The starting design was an antibody Fv modelled against a transcriptional repressor from a Flavobacteriales bacterium. All structures and binding outcomes here were computed predictions, not measurements.

Target sequence: MSLAKEILKSNGLKLTENRRVILNQFISTEYALSYSDINSMIKRKLDKVTVYRTLKSFEESGIIHEVVDGGSQVKYALCNSNSCSSEHHNDTHIHFKCNDCEKTYCIDDIMIPRIKLPSQFQQESQSVFIQGKCEKCKTAI

Starting design: VH: EVKLEESGGGLVQPGGSLKLSCAASGFLYSATVMSWVRQTPDKRLELVAATLMAMDVNYYPDSVKGRFTISRDRAKNTLYLQMSSLKSEDTAMYYCTRQSPGGGSFFAYWGQGTLVTVSA VL: DIVMTQSQKFMSTSVGDRVTVTCKASQNDLMGVAWYQQKPGQSPKGLIYSDTKRVSGVPDRFIGSGSGTDFTLTISNVQSGDLAEYFCQQDDDDALTFGAGTKLELK

Predicted starting complex, target first:
Amino acid sequence: MSLAKEILKSNGLKLTENRRVILNQFISTEYALSYSDINSMIKRKLDKVTVYRTLKSFEESGIIHEVVDGGSQVKYALCNSNSCSSEHHNDTHIHFKCNDCEKTYCIDDIMIPRIKLPSQFQQESQSVFIQGKCEKCKTAI
Amino acid sequence: EVKLEESGGGLVQPGGSLKLSCAASGFLYSATVMSWVRQTPDKRLELVAATLMAMDVNYYPDSVKGRFTISRDRAKNTLYLQMSSLKSEDTAMYYCTRQSPGGGSFFAYWGQGTLVTVSA
Amino acid sequence: DIVMTQSQKFMSTSVGDRVTVTCKASQNDLMGVAWYQQKPGQSPKGLIYSDTKRVSGVPDRFIGSGSGTDFTLTISNVQSGDLAEYFCQQDDDDALTFGAGTKLELK
Repeated sequence: MSLAKEILKSNGLKLTENRRVILNQFISTEYALSYSDINSMIKRKLDKVTVYRTLKSFEESGIIHEVVDGGSQVKYALCNSNSCSSEHHNDTHIHFKCNDCEKTYCIDDIMIPRIKLPSQFQQESQSVFIQGKCEKCKTAI
Repeated sequence: EVKLEESGGGLVQPGGSLKLSCAASGFLYSATVMSWVRQTPDKRLELVAATLMAMDVNYYPDSVKGRFTISRDRAKNTLYLQMSSLKSEDTAMYYCTRQSPGGGSFFAYWGQGTLVTVSA
Repeated sequence: DIVMTQSQKFMSTSVGDRVTVTCKASQNDLMGVAWYQQKPGQSPKGLIYSDTKRVSGVPDRFIGSGSGTDFTLTISNVQSGDLAEYFCQQDDDDALTFGAGTKLELK
């Protein structure tokens, strides 16, 4: 059995071929994916509505989350076990965009210092967006 | 740079147990798939375990399901394969592998392997 | 499971030749096929993924091709360092299945 099937099962989604094919793109890719990325990676052409509905179901089930990196398209990335939690706790999402290749990565295993706000402000969430060069691009000439 | 270094192989009797380790260097992104692939003496390659690092979701083929367990230590960046109820057909070179970014279920990065021999 | 068949166990060639290693899948519409090279005493090395894409650092003389159920790895201008065993692998899901290998030998 595949990792895609196990993810769908553990998140209460029935296995369909469209779900398997789309989810496999996220499993096989270490950076965030837009609709255009998914469409170009899948040999079988799926219409935009099918892909959109599938992405929405994955997001609602906690499999993927939206990544906003200033680009023209919304991107998505796999959640880790606790990164897609509600605003009931102060989870931190770290997203790193490579300025050279435009790929955006989720970085999960880094501790971020707690930020103390003035008392008139109540924090509900925190996101860290970092730009620079990824491993591949920082070694290119 | 990704480097994978396996250890823990050896000689074991049928029914025995063994735990393999794979020390990974280099950063592993949350969507990384790592796996164990074995090569039997006749040179056949077989996936025996895979894990998606972010979600603790694992895969095992029927040939080892219930006998092998993949696990990891995030702090040490180390992947493990716990093998139990070993059979002679489990004799193989065991490789730790890592998914290539953007390459589907393709594994461009392989360790040197660790030999497991199961014999009476 | 998807069966990947490499019907030729051995292939003889000479330095400078062009050789084609074949792999047949039991199903069509695969997400991709990968190719691995294994030299004696070494671990496998990825060459080609997604049917045609070369891994960084793999020479241009390694060419992946195929569609449907029939896939090939063509090696042009064979060099002595190319004398190794070659495995195809289906990439349809995480179950991953490999061909039995084709050993490229000197004539």

Residues are numbered sequentially along each chain, not by an antibody scheme, and binder residues are marked heavy or light. Heavy Val33, Leu52, Met55 and Val57 covered a hydrophobic patch formed by target Leu3, Ile7 and Leu78. Salt bridges joined heavy Arg74 and Arg98 to target Asp109 and Glu30, and light Asp51 and Asp92 to target Lys43 and Arg20, respectively.

## Mutant 1

Heavy Met55→Leu/light Gly32→Ala was a poorer predicted binder than the start. The leucine lay against target Ile7 as methionine had, and the alanine, like glycine, only grazed target Lys43. These contacts did not explain the decline.

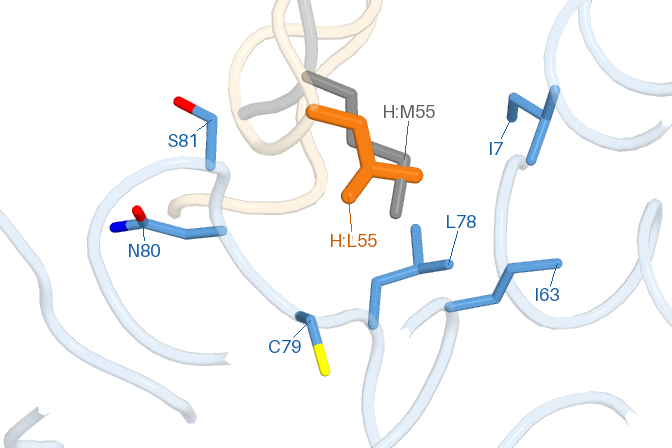
Heavy Met55→Leu near target Ile7 and Ile63, with the old side chain gray, the new orange and target residues blue. Only one of the repeated predictions is pictured each time, with dashes for its possible hydrogen bonds; a bond that most other predictions lack is treated as absent in the text.

## Mutant 2

The calculation strongly disfavored heavy Gly103→Thr/light Asp94→Glu. The glycine had skimmed target Ser28, and the aspartate had rested on target Ser2. The mutant could not be placed reliably, so its contacts and the edit responsible remained unknown.

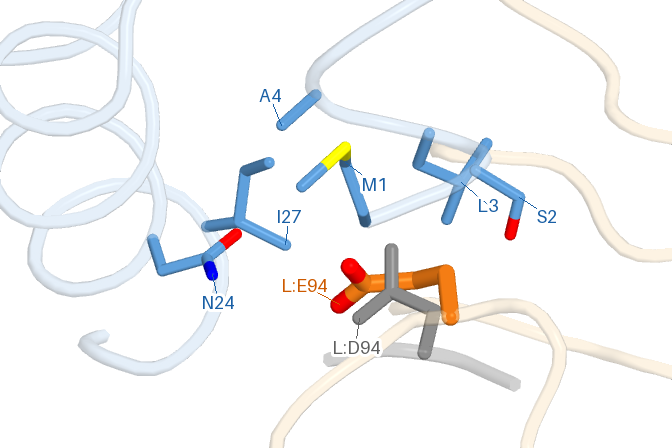
Light Asp94→Glu with target Met1, Ser2 and Leu3.

## Mutant 3

Heavy Met55→Arg/heavy Pro101→Ser was a better predicted binder and became the running best. Arginine kept methionine's contact with target Ile7 while adding hydrogen bonds to target Asn11 and the backbone of Gly62, Ile63 and Cys79. Its hydrocarbon stem and polar tip plausibly suited this mixed surface. Serine gave up proline's packing against target Glu30, which also lost its hydrogen bond from heavy Thr32. Neither edit was tested alone.

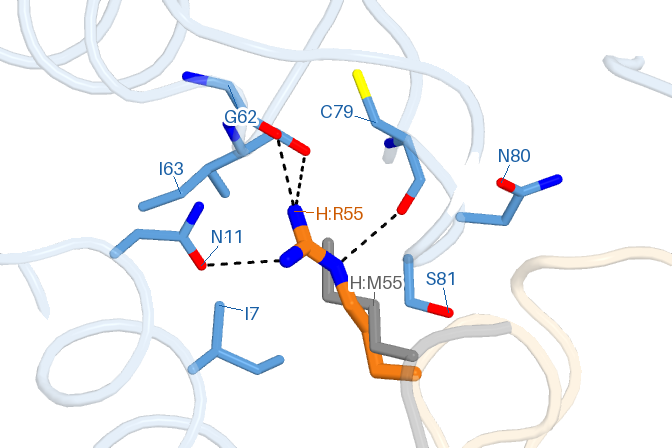
Heavy Met55→Arg among target Ile7, Asn11, Gly62, Ile63 and Cys79.

## Mutant 4

Heavy Asn58→Met/heavy Arg98→Lys left the prediction essentially unchanged. Heavy position 58 stayed at the fringe of target Leu3, and lysine, also positively charged, preserved the salt bridge to target Glu30. Elsewhere, heavy Gly102 gained a backbone hydrogen bond to target Ser28, while heavy Phe27 left target Ile107.

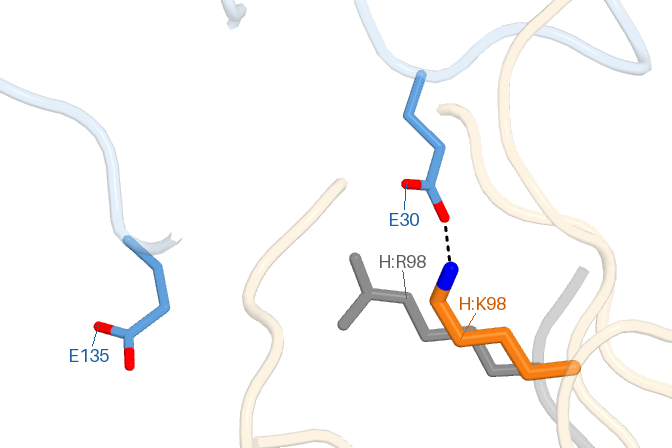
Heavy Arg98→Lys with target Glu30 and Glu135.

## Mutant 5

Heavy Ser105→Gly/light Leu30→Pro was neither favored nor disfavored. Glycine shed a marginal contact with target Ser28. Proline lost leucine's backbone hydrogen bond to target Lys43, and light Asp94 came off target Leu3, suggesting that these contacts were dispensable here.

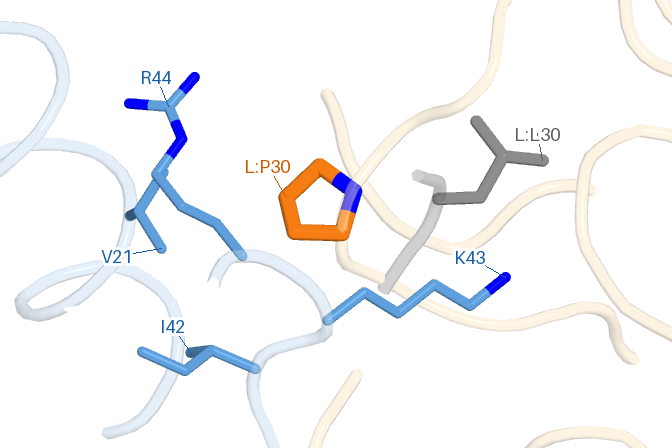
Light Leu30→Pro near target Lys43, with the old binder superposed on the new pose.

## Mutant 6

Heavy Tyr59→Phe/light Asp51→Ile was disfavored by the calculation. Phenylalanine retained contact with target Met1 and added Leu3, but uncharged isoleucine could not replace the salt bridge to target Lys43. Light Leu30's hydrogen bond to that lysine and light Asp92's bridge to target Arg20 also disappeared. The polar losses offered a likely cause, although the edits were not separated.

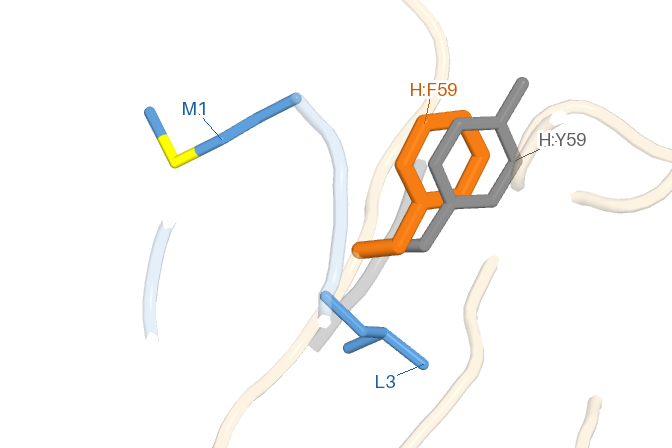
Heavy Tyr59→Phe beside target Met1 and Leu3.

## Mutant 7

With heavy Arg98→Phe/light Met31→Gln, predicted binding held level. Phenylalanine forfeited the salt bridge to target Glu30, whereas glutamine hydrogen-bonded to the backbone of target Lys43, a residue methionine had only brushed. Heavy Thr32 gained contacts along target Ile27 to Thr29, while heavy Phe27 and Ala54 lost packing. Gains and losses may have cancelled.

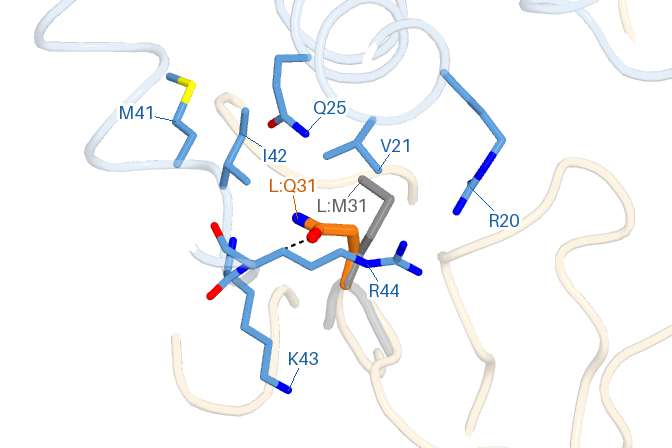
Light Met31→Gln near target Val21, Gln25 and Lys43.

## Mutant 8

Heavy Leu52→Phe made a poorer predicted binder. The ring kept leucine's contacts with target Ile27 and Leu78 and added Ile7, while heavy Thr32 regained its hydrogen bond to target Glu30. Added contacts could not account for a decline; perhaps the rigid ring fitted the patch less comfortably.

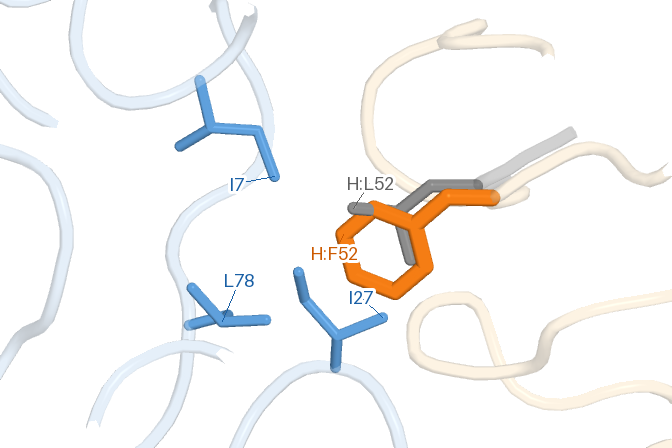
Heavy Leu52→Phe among target Ile7, Ile27 and Leu78.

## Mutant 9

The calculation was indifferent to heavy Tyr59→Leu/light Asp94→Leu. The heavy leucine spread over target Met1, Ser2 and Leu3, where tyrosine had engaged only Met1. The light leucine still touched target Leu3 but lacked aspartate's hydrogen bonds to Ser2 and the Leu3 backbone. The extra packing, with new contacts from heavy Gln99, may have compensated.

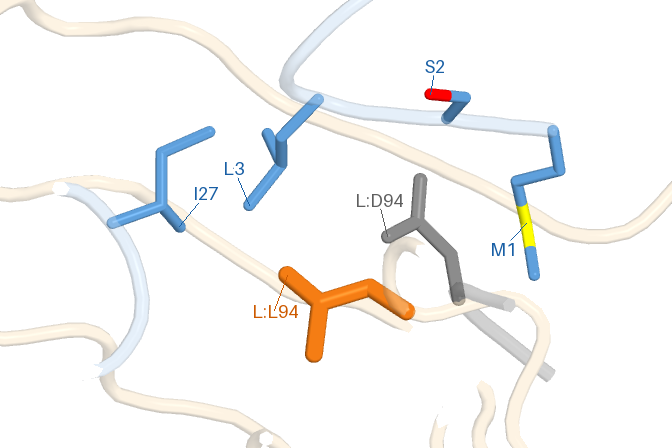
Light Asp94→Leu beside target Ser2 and Leu3.

## Mutant 10

Heavy Arg55→Met/light Asp92→Tyr was a poorer predicted binder than the running best. Methionine contacted target Ile7 and Ile63 but made none of arginine's hydrogen bonds. Tyrosine hydrogen-bonded to target Arg20 without aspartate's salt bridge. Either loss could have contributed.

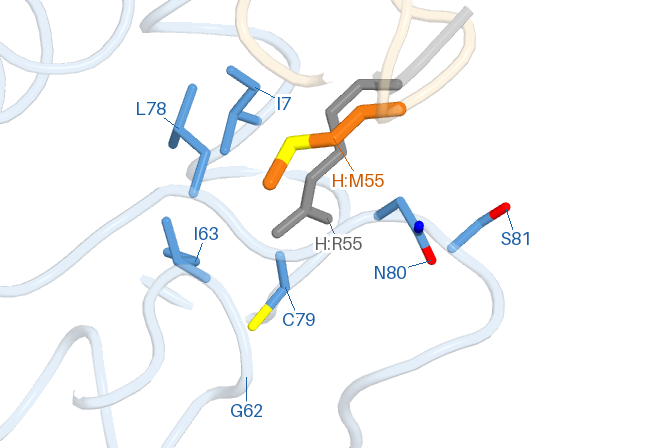
Heavy Arg55→Met among target Ile7, Gly62, Ile63 and Cys79.

## Mutant 11

Light Gly32→Tyr was favored by the calculation and joined the running best. Glycine had scarcely reached target Lys43; tyrosine packed against it and hydrogen-bonded to the backbone of target Met41. The ring probably suited the lysine's long hydrocarbon stem. Elsewhere, heavy Glu1 and Ser101 gained contacts with target Glu135 and Ser28, respectively, and light Leu30 lost its hydrogen bond to target Lys43.

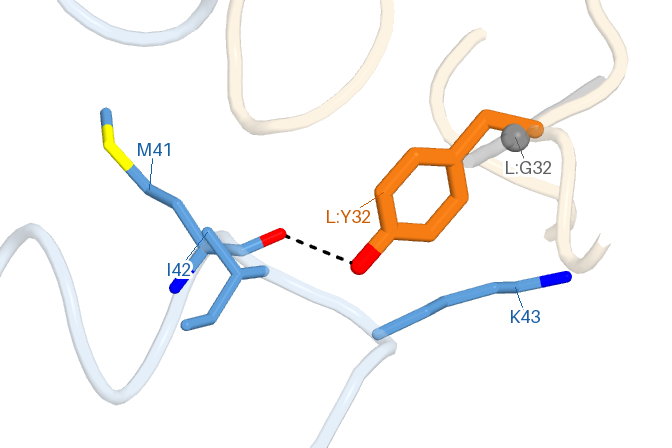
Light Gly32→Tyr beside target Met41, Ile42 and Lys43.

## Mutant 12

Light Asp92→Tyr alone made no appreciable difference to the prediction. Aspartate by now hardly touched target Arg20, so there was no salt bridge to lose. Tyrosine packed against that arginine, bonded to it through its own backbone, and hydrogen-bonded to target Glu17, all without evident benefit.

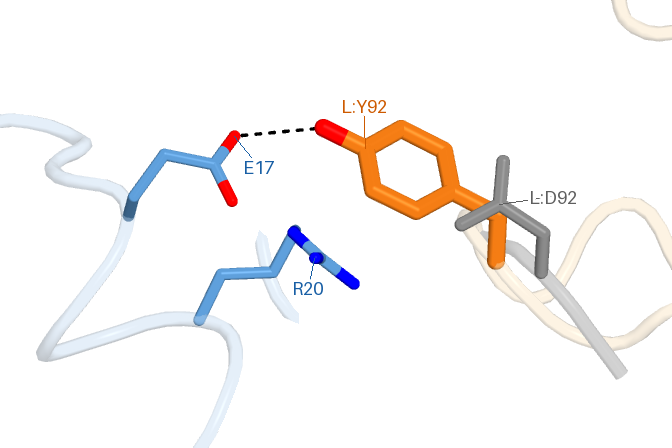
Light Asp92→Tyr with target Glu17 and Arg20.

## Mutant 13

Heavy Ala31→Lys was a comparable predicted binder. Lysine stayed against target Leu78 and formed a salt bridge with target Asp108. Alanine's backbone hydrogen bond to target Ser28 vanished, however, as did heavy Leu52's contact with target Leu78, possibly offsetting the new charge pair.

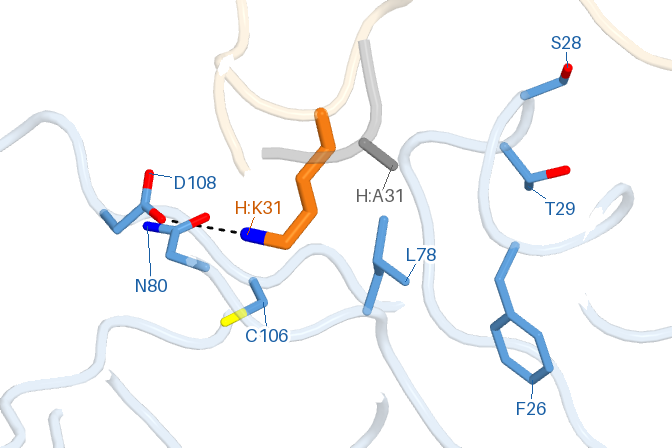
Heavy Ala31→Lys near target Ser28, Leu78 and Asp108.

## Mutant 14

Heavy Ala54→Leu was neutral in the calculation. Alanine had touched target Asn80 and made a backbone hydrogen bond with Ser81. The larger leucine covered target Leu78, Cys79 and Asn80 but lost that bond, and heavy Phe27 left target Ile107, apparently an even trade.

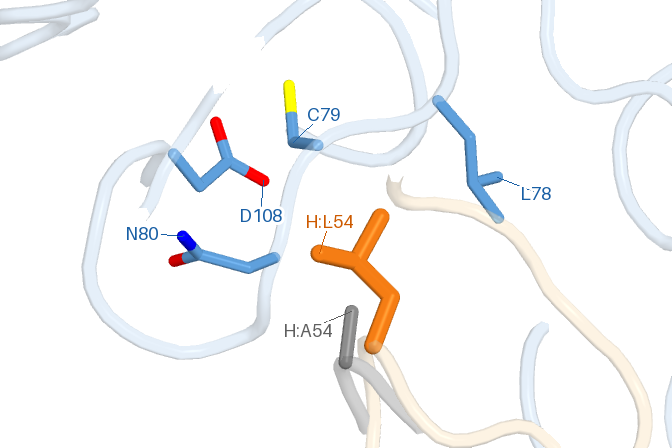
Heavy Ala54→Leu beside target Leu78, Cys79 and Asn80.

## Mutant 15

Predicted binding stayed about the same with heavy Ser30→Arg. A salt bridge replaced serine's hydrogen bond to target Asp108, and arginine also bonded to the target Leu78 backbone. Heavy Tyr29 took over from Phe27 against target Ile107. The cost of desolvating the charges may have absorbed any gain.

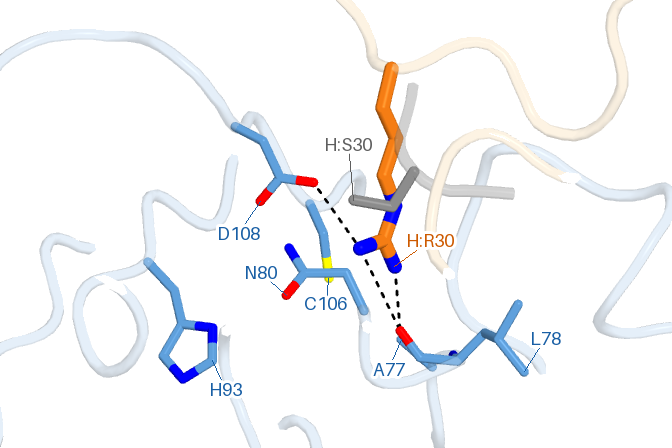
Heavy Ser30→Arg near target Leu78 and Asp108.

## Mutant 16

Light Asp93→His/light Asp94→Asn roughly matched the running best in the calculation. Histidine exchanged a hydrogen bond to target Ser2 for contacts with target Arg20 and Asn24. Asparagine lost aspartate's hold on target Ser2 and Leu3. The loop appeared to swap partners without net advantage.

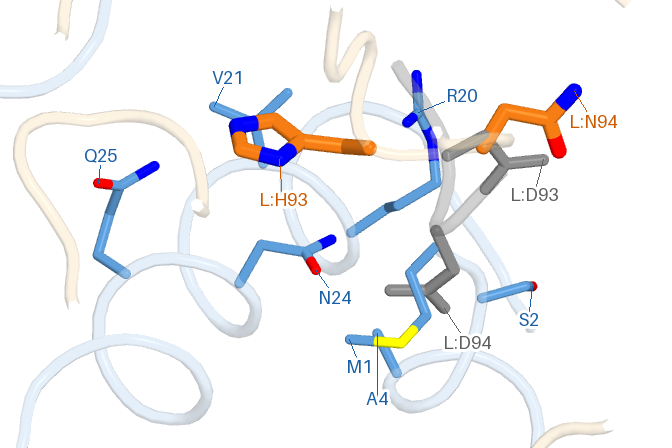
Light Asp93→His/light Asp94→Asn near target Ser2, Arg20 and Asn24.

## The resulting design

The best design was mutant 11, carrying heavy Met55→Arg/heavy Pro101→Ser/light Gly32→Tyr. It was a far better predicted binder than the start, although confidence in its modelled interface was moderate.

Final design: VH: EVKLEESGGGLVQPGGSLKLSCAASGFLYSATVMSWVRQTPDKRLELVAATLMARDVNYYPDSVKGRFTISRDRAKNTLYLQMSSLKSEDTAMYYCTRQSSGGGSFFAYWGQGTLVTVSA VL: DIVMTQSQKFMSTSVGDRVTVTCKASQNDLMYVAWYQQKPGQSPKGLIYSDTKRVSGVPDRFIGSGSGTDFTLTISNVQSGDLAEYFCQQDDDDALTFGAGTKLELK

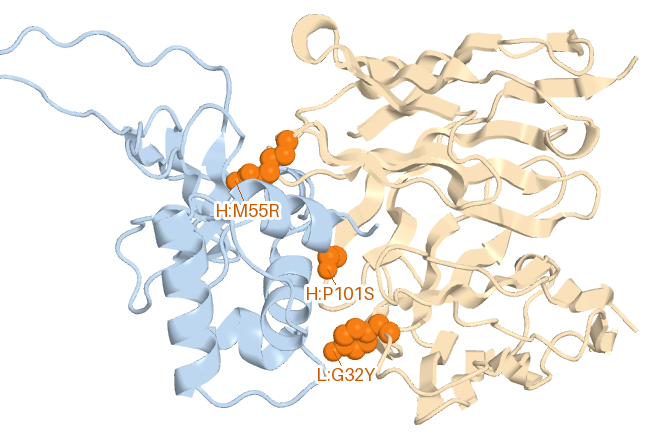
The final complex, with the target pale blue, the binder pale orange and the changed side chains as orange spheres.

Against this target, the predictions favored side chains that combined packing with hydrogen bonds to the target backbone. The clearest case was light Tyr32, against target Met41 and Lys43. Heavy Arg55, between target Ile7 and the backbone of Gly62 and Cys79, was probably another, though it arrived together with heavy Ser101.

The favored interface also kept aliphatic heavy Val33, Leu52 and Val57 on the target's Leu3, Ile7 and Leu78 patch, acidic light Asp51 opposite target Lys43, and basic heavy Arg74 and Arg98 opposite target Asp109 and Glu30. Heavy Arg98 was replaceable in paired edits.

The predictions argued against phenylalanine at heavy 52. Paired edits also cast suspicion on leucine or methionine at heavy 55, on removing the charge at light 51, and especially on combining heavy Thr103 with light Glu94. New salt bridges to target Asp108 and extra bulk at heavy 54 or light 92 brought no predicted gain, so added contacts alone were a poor guide.